A binder at this site on a Bacillota protein acetyllysine N-acetyltransferase had to meet two kinds of chemistry: helices that mix hydrophobic side chains with acids and amides, and loops that offer aromatic rings and polar backbone groups. A nanobody of 124 residues was edited against this surface, each step starting from the best design so far. All structures and outcomes were computed, not measured by experiment.

Target sequence: MIDNLVKEIKKAKSIVFFTGAGVSTESGIPDFRSTKGLYLSKYDGYTPEVIISHSFFYHNPDVFYRFYHDKIVHPEAKPNDFHYGITKFKDMNYDVSVVTQNIDDLHNIAGNGKVYELHGSISRNNCIKCHKFFNLDYIIAKRGKTVRCDECNSLVKPDVVLYEEQLDQVIIEQSIQAIIDADVLIVAGTSLSVYPAASFIDFYTKNCLCILNKTSTPRDSKADYVFYDSCSVVLNKIIEKLERNDE

Starting nanobody: QVQLQESGGGLVQAGGSLRLSCTTSGFTYKYYISSWFRQAPGEEREFVGAILWNTGSTDYADSVKGRFTISRDNAKNTFYLQMNSLKTEDTAVYYCAKISLAAYSPKIEELYYWGQGTQVTVSS

Structure prediction before any mutation:
């Protein structure tokens, strides 16, 4: 199975990685959707689904920001072997794109090239009134407090897509087009259970859909290659076989 | 204010054909899956078929494959269900739907926008 996948990758010019929270767990960022008890546990009397919503941010910003600082922002997180593995494909002259559900910015920090952030990023934040930009360091410095603009004292909102909001139309179009054009589509670290992003992989119609996930997904039967293992371990095995065959 | 309205329903004899239309308005984005569902008396609403926004790729329930065809006219904001070789079992209220590719929700049902339905009756 893996040898046939390597043969298909050798023929390819373009590779798209579609990634979810599972690729960042080795960086110390928990996958809240796959972690038993977290989505069933309450925080200050609210479920995480309620807290990560548009209406909640505006009506309960103090609770939102306590949760955000405590559970969402991980200042110590760094790219792991999966992220750097994507960069190795770039170094091998593949046309690499990443379509990610993750907001942790780790694909960009690792230099993964074209990164389409379906749900935004913790790295970008703006005042809701004056639109002044704030980076992640500003958010971290306000730990324990509701984050407000230093110019006008209005709320600062992370460029993170919350429930009741919509994905950016430009990012939708770019992500779907990248998937349509891909020679190889590698889905990694996602159960494909969060909408609408899970539907994007259905636009891939070629013959090299690969799924790397610790557990099964609803799309496993449609994939050409499926690996139930650590995303970084499988990706590094692929890279090792590609490098040896270049001899 | 998005709206979907079905038309073209009616009474038809078994073996006959009928074409349903779904006219849409108020959709400011193009990133939707256009689909048809039906509900027979005493049954739950069931999937009939869908057409993908960009490729025009279609998918159908097994019960209608080879007999029903979905098409679209984006210039008119309309998509169609052509129903051929109709059977009495096809009698149902037919609903059109658009399924959002942009709305972010933990609940899939919140991504659906429904028409009001049109009756199709197939007589023996």
């Amino acid at each position: 199975m893996i040898d046939n996948l390597v043969k298909e990758i050798k023929k390819a010019k373009s590779i798209v990685f579609f990634t979810g929270a599972g690729v960042s767990t080795e960086s110390g960022i928990p996958d809240f959707r796959s972690t038993k008890g977290l989505y069933l546990s309450k925080y200050d009397g609210y479920t995480p689904e309620v807290i990560i919503s548009h209406s909640f941010f505006y009506h309960n910003p103090d609770v939102f920001y306590r949760f955000y600082h405590d559970k969402i922002v991980h200042p110590e997180a760094k790219p792991n072997d999966f992220h750097y593995g994507i960069t190795k494909f770039k170094d091998m002259n593949y046309d690499v794109s990443v379509v990610t559900q993750n907001i942790d910015d780790l694909h960009n920090i690792a230099g993964n090239g074209k990164v389409y952030e379906l749900h935004g990023s913790i790295s970008r934040n703006n005042c809701i009134k004056c639109h002044k930009f704030f980076n992640l360091d500003y958010i971290i410095a306000k730990r324990g407090k509701t984050v407000r603009c230093d110019e006008c004292n209005s709320l600062v909102k992370p460029d993170v897509v919350l429930y009741e909001e919509q994905l950016d139309q430009v990012i939708i179009e770019q992500s779907i087009q990248a998937i349509i054009d891909a020679d190889v589509l590698i889905v990694a670290g996602t159960s494909l259970s969060v909408y609408p992003a899970a539907s994007f992989i259905d636009f891939y119609t070629k013959n090299c859909l690969c799924i790397l996930n610790k557990t099964s997904t609803p799309r496993d039967s449609k994939a050409d290659y499926v690996f139930y293992d650590s995303c970084s371990v499988v990706l590094n095995k692929i890279i090792e076989k590609l490098e040896r065959n270049d001899e | 204010q998005v709206q979907l309205q079905e038309s073209g329903g009616g009474l038809v004899q078994a073996g006959g054909s009928l074409r349903l239309s779904c006219t849409t308005s108020g959709f400011t984005y193009k990133y939707y899956i256009s689909s048809w569902f039906r509900q027979a008396p005493g049954e739950e609403r069931e999937f009939v078929g869908a057409i993908l926004w960009n490729t025009g790729s279609t998918d159908y329930a097994d019960s209608v494959k080879g007999r029903f065809t979905i098409s679209r006219d984006n210039a008119k904001n309309t998509f169609y269900l052509q129903m051929n070789s109709l059977k009495t079992e096809d009698t149902a209220v037919y609903y059109c739907a658009k399924i959002s590719l942009a709305a972010y929700s933990p609940k899939i049902e919140e991504l659906y926008y429904w028409g009001q339905g049109t009756q199709v009756t197939v007589s023996s």

Residues are numbered sequentially along each chain, not by an antibody scheme. Initially, the binder's CDR1 lay against target Q166, Q169, I172 and E173, and CDR2 against target I176 and F203. CDR3 ran along the target's V161–L167 loop and also reached its Y195, F200 and F203.

The first step, Y31K, replaced a CDR1 tyrosine that rested on target Q169, I172 and E173 and hydrogen-bonded to E173. Predicted binding was worse than that of the starting design. The lysine could not be placed reliably, so nothing indicated that its charge paired with the nearby acid.

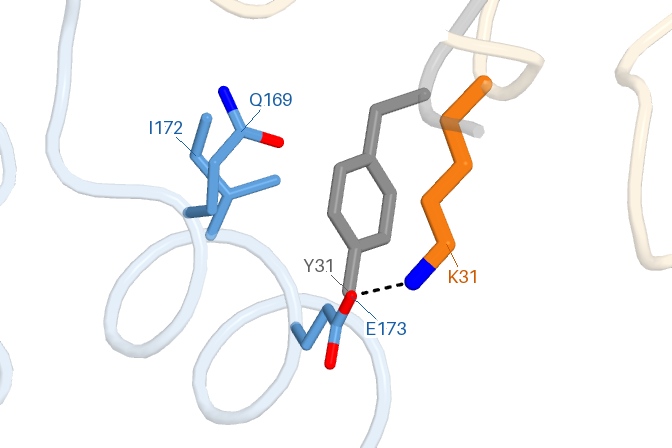
Y31K, with the old side chain in gray, the new one in orange, and target Q169, I172 and E173 in blue. Dashes in these pictures mark polar contacts in a single prediction; some don't hold up in repeat predictions, and the text doesn't count them.

A102L/Y104H changed CDR3. A102 shared a backbone hydrogen bond with target L167, while Y104 touched target H119, V161, L162, Y163 and L167 and bonded to R33 and the E164 and E165 backbone. With both edits introduced, predicted affinity rose, and the pair was carried forward. The backbone bonds survived, L102 added contact with target Q166 and Q169, and H104 exchanged the R33 bond for one to the target's V161 backbone. Either edit might have been responsible.

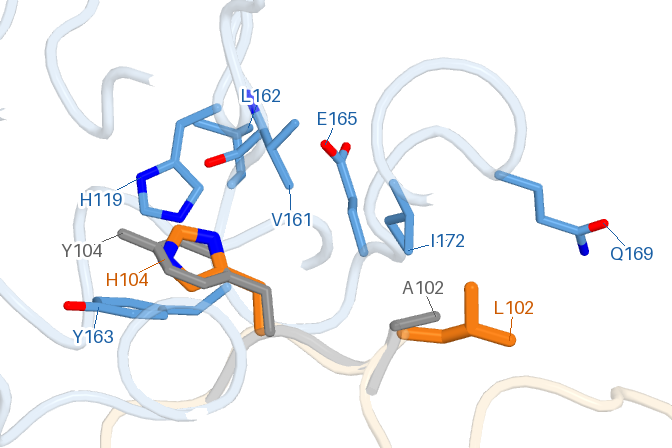
A102L/Y104H among target H119, V161, L162, Y163, E165, Q169 and I172.

L52N/H104R altered that histidine and a CDR2 leucine lying against target F203. When assessed, this binder was predicted to underperform the best design so far. Both new residues kept their predecessors' contacts, while binder Y31 shifted toward target I176, Q177 and F203. These contacts offered no clear reason for the loss.

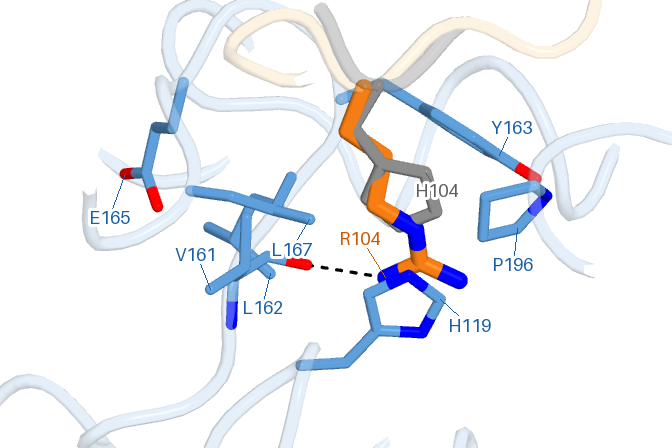
H104R beside target H119, V161, Y163 and L167.

L101I/S105I replaced two CDR3 residues, a leucine touching target P196 and a serine grazing target Y163 and Y195. The resulting nanobody was expected to bind less avidly. I101 still met P196, and I105 brushed only Y163. The β-branched side chains may have suited the loop poorly, but their effects were not separated.

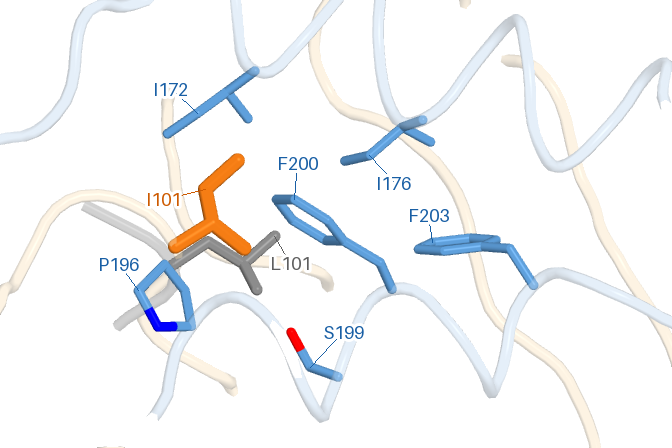
L101I near target I172, I176, P196, F200 and F203.

H104R/P106V changed the histidine bonded to the target loop and a CDR3 proline set against target E49 and Y163. The modelled complex suggested that the pair loosened binding. The binder shifted, R104 lost its backbone bonds to target E164 and E165, V106 missed target E49, and Y31 lost its bond to target E173. Together the edits probably disturbed the seating of CDR3.

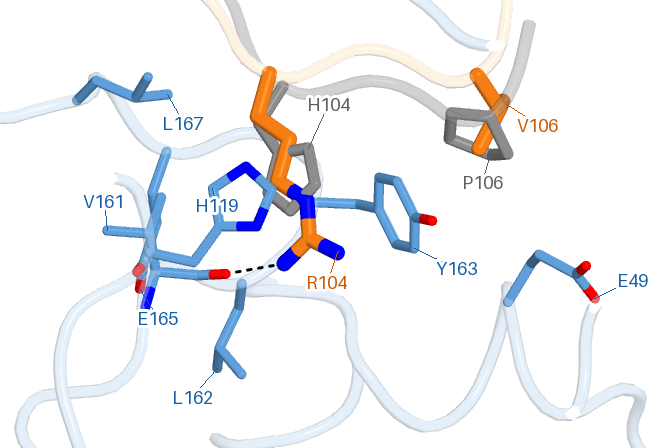
H104R/P106V with target E49, H119, V161, Y163 and E165.

Y31T removed the CDR1 ring that touched target Q169 and hydrogen-bonded to E173. Computed binding was worse than that of the best design so far. Threonine reached only Q169 and was probably too short to replace the tyrosine. Binder H104 also gained contact with target L162 but lost its backbone bond to E165.

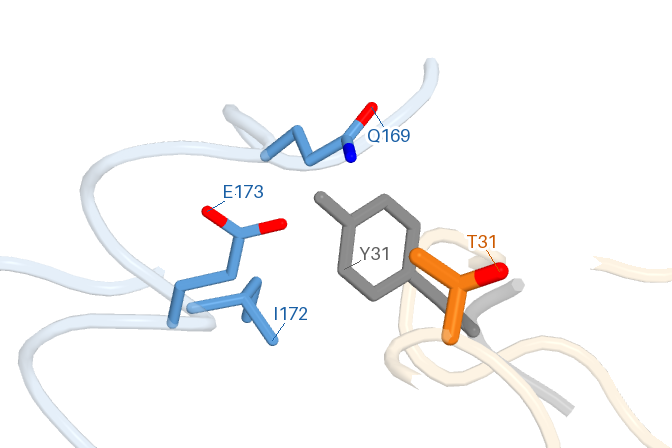
Y31T beside target Q169, I172 and E173.

L52N was next made alone, at the CDR2 leucine against target F203. With this edit, modelled affinity rose, and it was retained. The asparagine kept that contact and hydrogen-bonded to the target's D202 backbone, which a leucine side chain cannot do. Binder Y31 gave up target Q169 and its bond to E173, gaining I176, I180 and a bond to Q177. Both changes plausibly helped, and the result implicated H104R in the earlier loss with L52N/H104R.

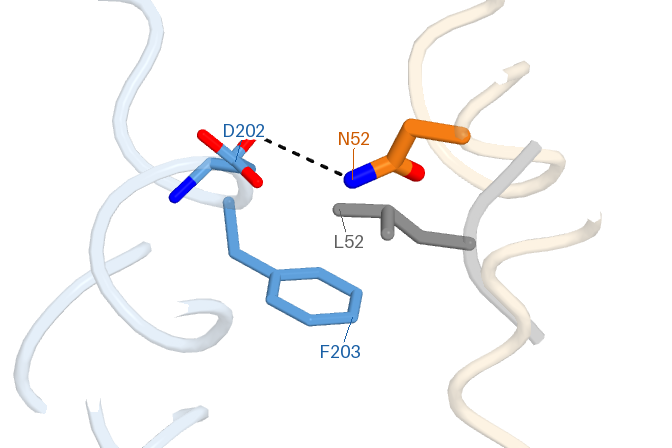
L52N next to target D202 and F203.

Y29I replaced a CDR1 tyrosine lying on target Q169 and E173. On assessment, the variant was predicted to perform about like the best design so far, and it was not kept. Isoleucine held E173 and traded Q169 for I172, apparently an even exchange.

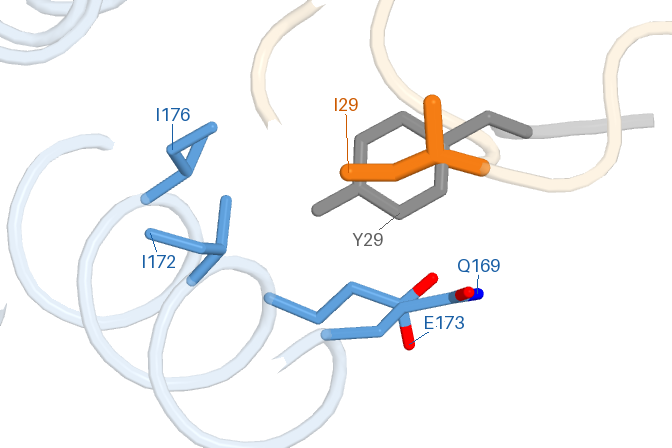
Y29I with target Q169, I172, E173 and I176.

L102A restored the original CDR3 alanine where leucine touched target Q166, Q169 and I172. This binder was expected to bind about as avidly, and L102 stayed. Alanine preserved the Q166 contact and the backbone bond to target L167. The larger side chain thus seemed dispensable, pointing to Y104H as the likelier source of the earlier joint gain.

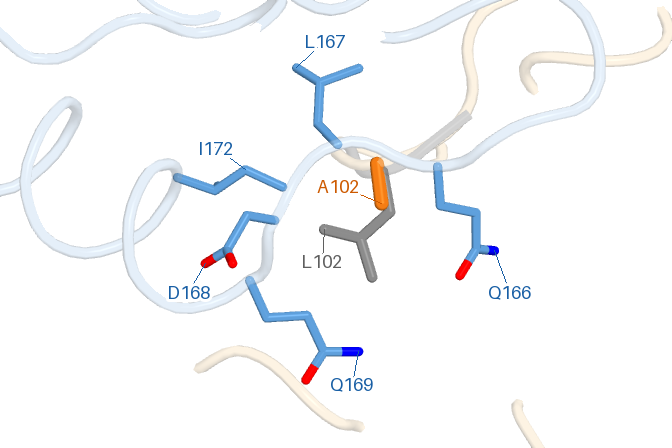
L102A along target Q166, L167, D168, Q169 and I172.

Y31T was tried again, now that the tyrosine spanned target E173, I176, I180 and F203 and bonded to Q177. The modelled complex suggested much looser binding. Threonine merely skimmed F203, and binder N52 lost its bond to target D202, although binder Y32 and L101 gained contacts. The penalty exceeded the earlier one, presumably because the ring had come to support more of the interface.

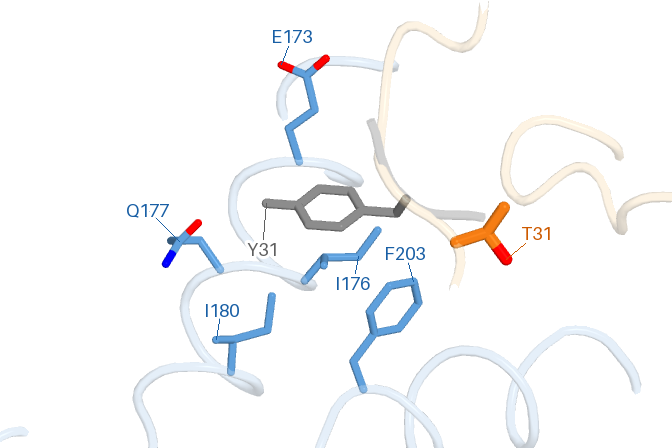
Y31T facing target E173, I176, Q177, I180 and F203.

Y31N put a small amide in place of the same helix-spanning ring. Predicted binding was far worse than that of the best design so far. Asparagine made no lasting contact with the target, and binder N52 and N54 both left target F203. Hydrogen-bonding ability without reach or hydrophobic surface appeared insufficient.

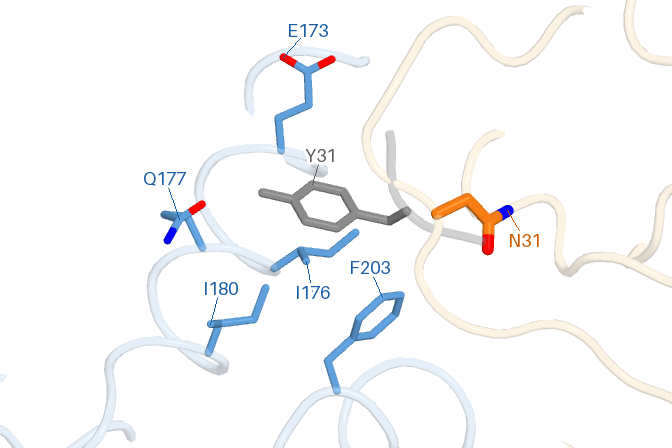
Y31N facing target E173, I176, Q177, I180 and F203.

Y31W/N54Q enlarged both that ring and a CDR2 asparagine touching target F203. With the pair introduced, computed affinity fell. Q54 still met F203, and W31 covered the same target residues as tyrosine but lacked the Q177 bond. Loss of the hydroxyl was a plausible cause, although N54Q could have contributed.

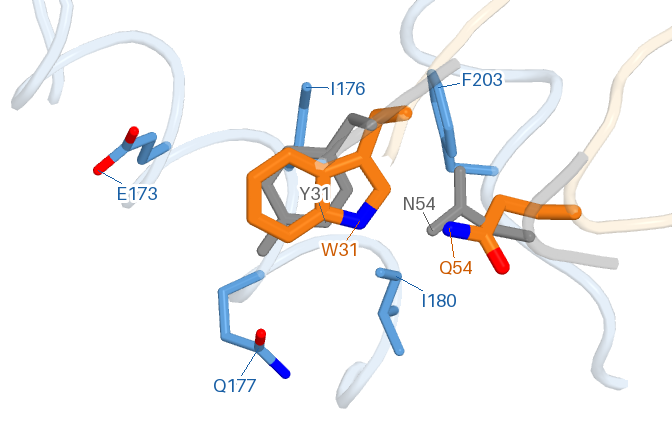
Y31W/N54Q with target E173, I176, Q177, I180 and F203.

Y29L/N52Y changed the tyrosine on target Q169 and E173 and the asparagine engaging target D202 and F203. Once assessed, the binder was predicted to underperform the best design so far by a wide margin. L29 retained only Q169, while Y52 touched D202 without the hydrogen bond and lost F203. The missing bond may have mattered, but neither edit was tested alone.

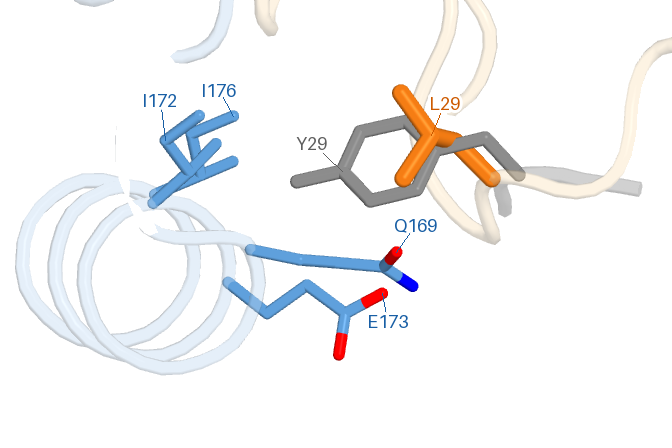
Y29L near target Q169, I172, E173 and I176.

H104N replaced the CDR3 histidine nestled among target H119, V161, L162, Y163 and L167. The variant was expected to bind about as avidly as the best design so far, which kept its histidine. Asparagine lost H119 but bonded to the target backbone at L162 as well as V161 and E164. A compact polar side chain seemed to suffice here.

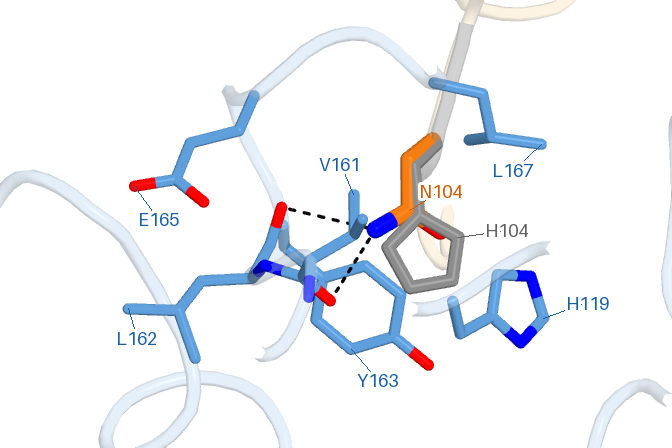
H104N among target H119, V161, L162, Y163 and L167.

Y29F removed the hydroxyl from the CDR1 ring on target Q169 and E173. The modelled complex suggested tighter binding, and the edit was adopted. Phenylalanine kept both contacts and added target I172, a combination that neither isoleucine nor leucine had achieved and that may explain the gain. Meanwhile, binder L101 reached target F203, and binder L102 left target Q166.

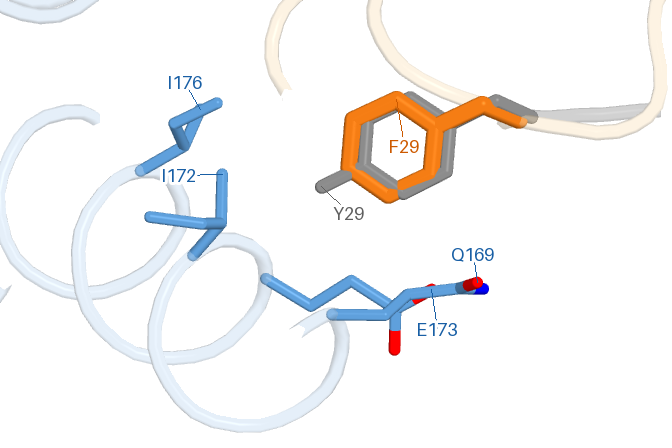
Y29F against target Q169, I172, E173 and I176.

K30R changed a CDR1 lysine in marginal contact with target Q177. Predicted binding was on par with that of the best design so far, so lysine remained. Arginine formed a hydrogen bond to Q177, whose benefit was perhaps offset by desolvating and ordering a flexible side chain.

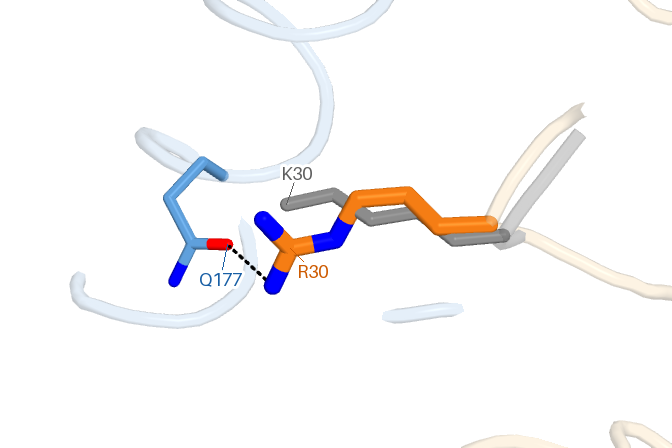
K30R beside target Q177.

Y32S shortened a CDR1 tyrosine that only grazed target F203. With serine introduced, predicted affinity rose, and the edit was kept. Serine made equally slight contact with F203, so the contacts did not explain the improvement.

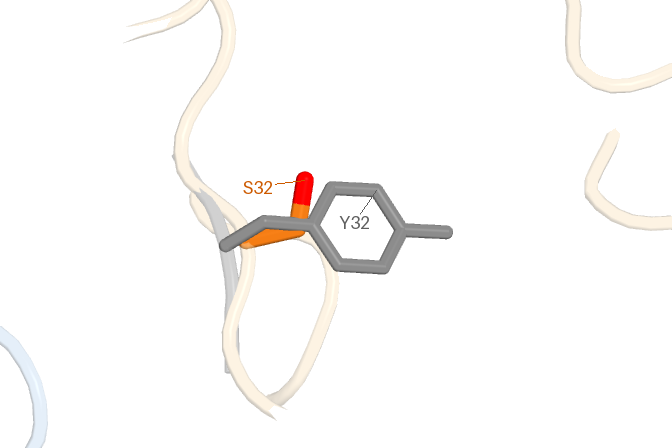
Y32S, with no target residue close enough to be drawn.

The best design overall carried Y29F/Y32S/L52N/A102L/Y104H. It was predicted to bind far better than the starting nanobody, and its interface was modelled with confidence.

Final nanobody: QVQLQESGGGLVQAGGSLRLSCTTSGFTFKYSISSWFRQAPGEEREFVGAINWNTGSTDYADSVKGRFTISRDNAKNTFYLQMNSLKTEDTAVYYCAKISLLAHSPKIEELYYWGQGTQVTVSS

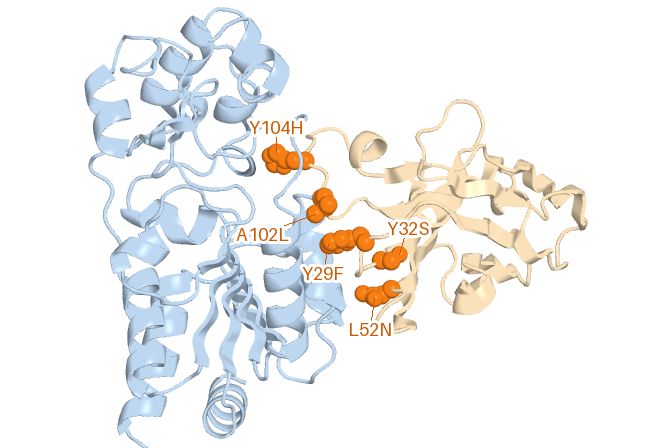
The whole final complex, with the target in pale blue, the binder in pale orange, and side chains that differ from the start as orange spheres.

Taken together, the predictions favored a binder that covered the target's helical surface with aromatic rings and met its backbone with compact polar groups. In CDR1, this meant phenylalanine at 29 against target Q169, I172 and E173, and especially tyrosine at 31, spanning target I176, I180 and F203 while bonding to Q177. Serine was preferred to tyrosine at binder position 32, for unclear reasons. Asparagine suited position 52, beside the target's D202 backbone, and histidine or asparagine suited position 104, beside its V161 backbone. Binder position 102 paired with target L167 through the main chain and accepted alanine or leucine. The predictions argued against short side chains or lysine at binder position 31, against arginine at 104, and against the pairs L101I/S105I, Y31W/N54Q and Y29L/N52Y, whose individual effects remained unresolved.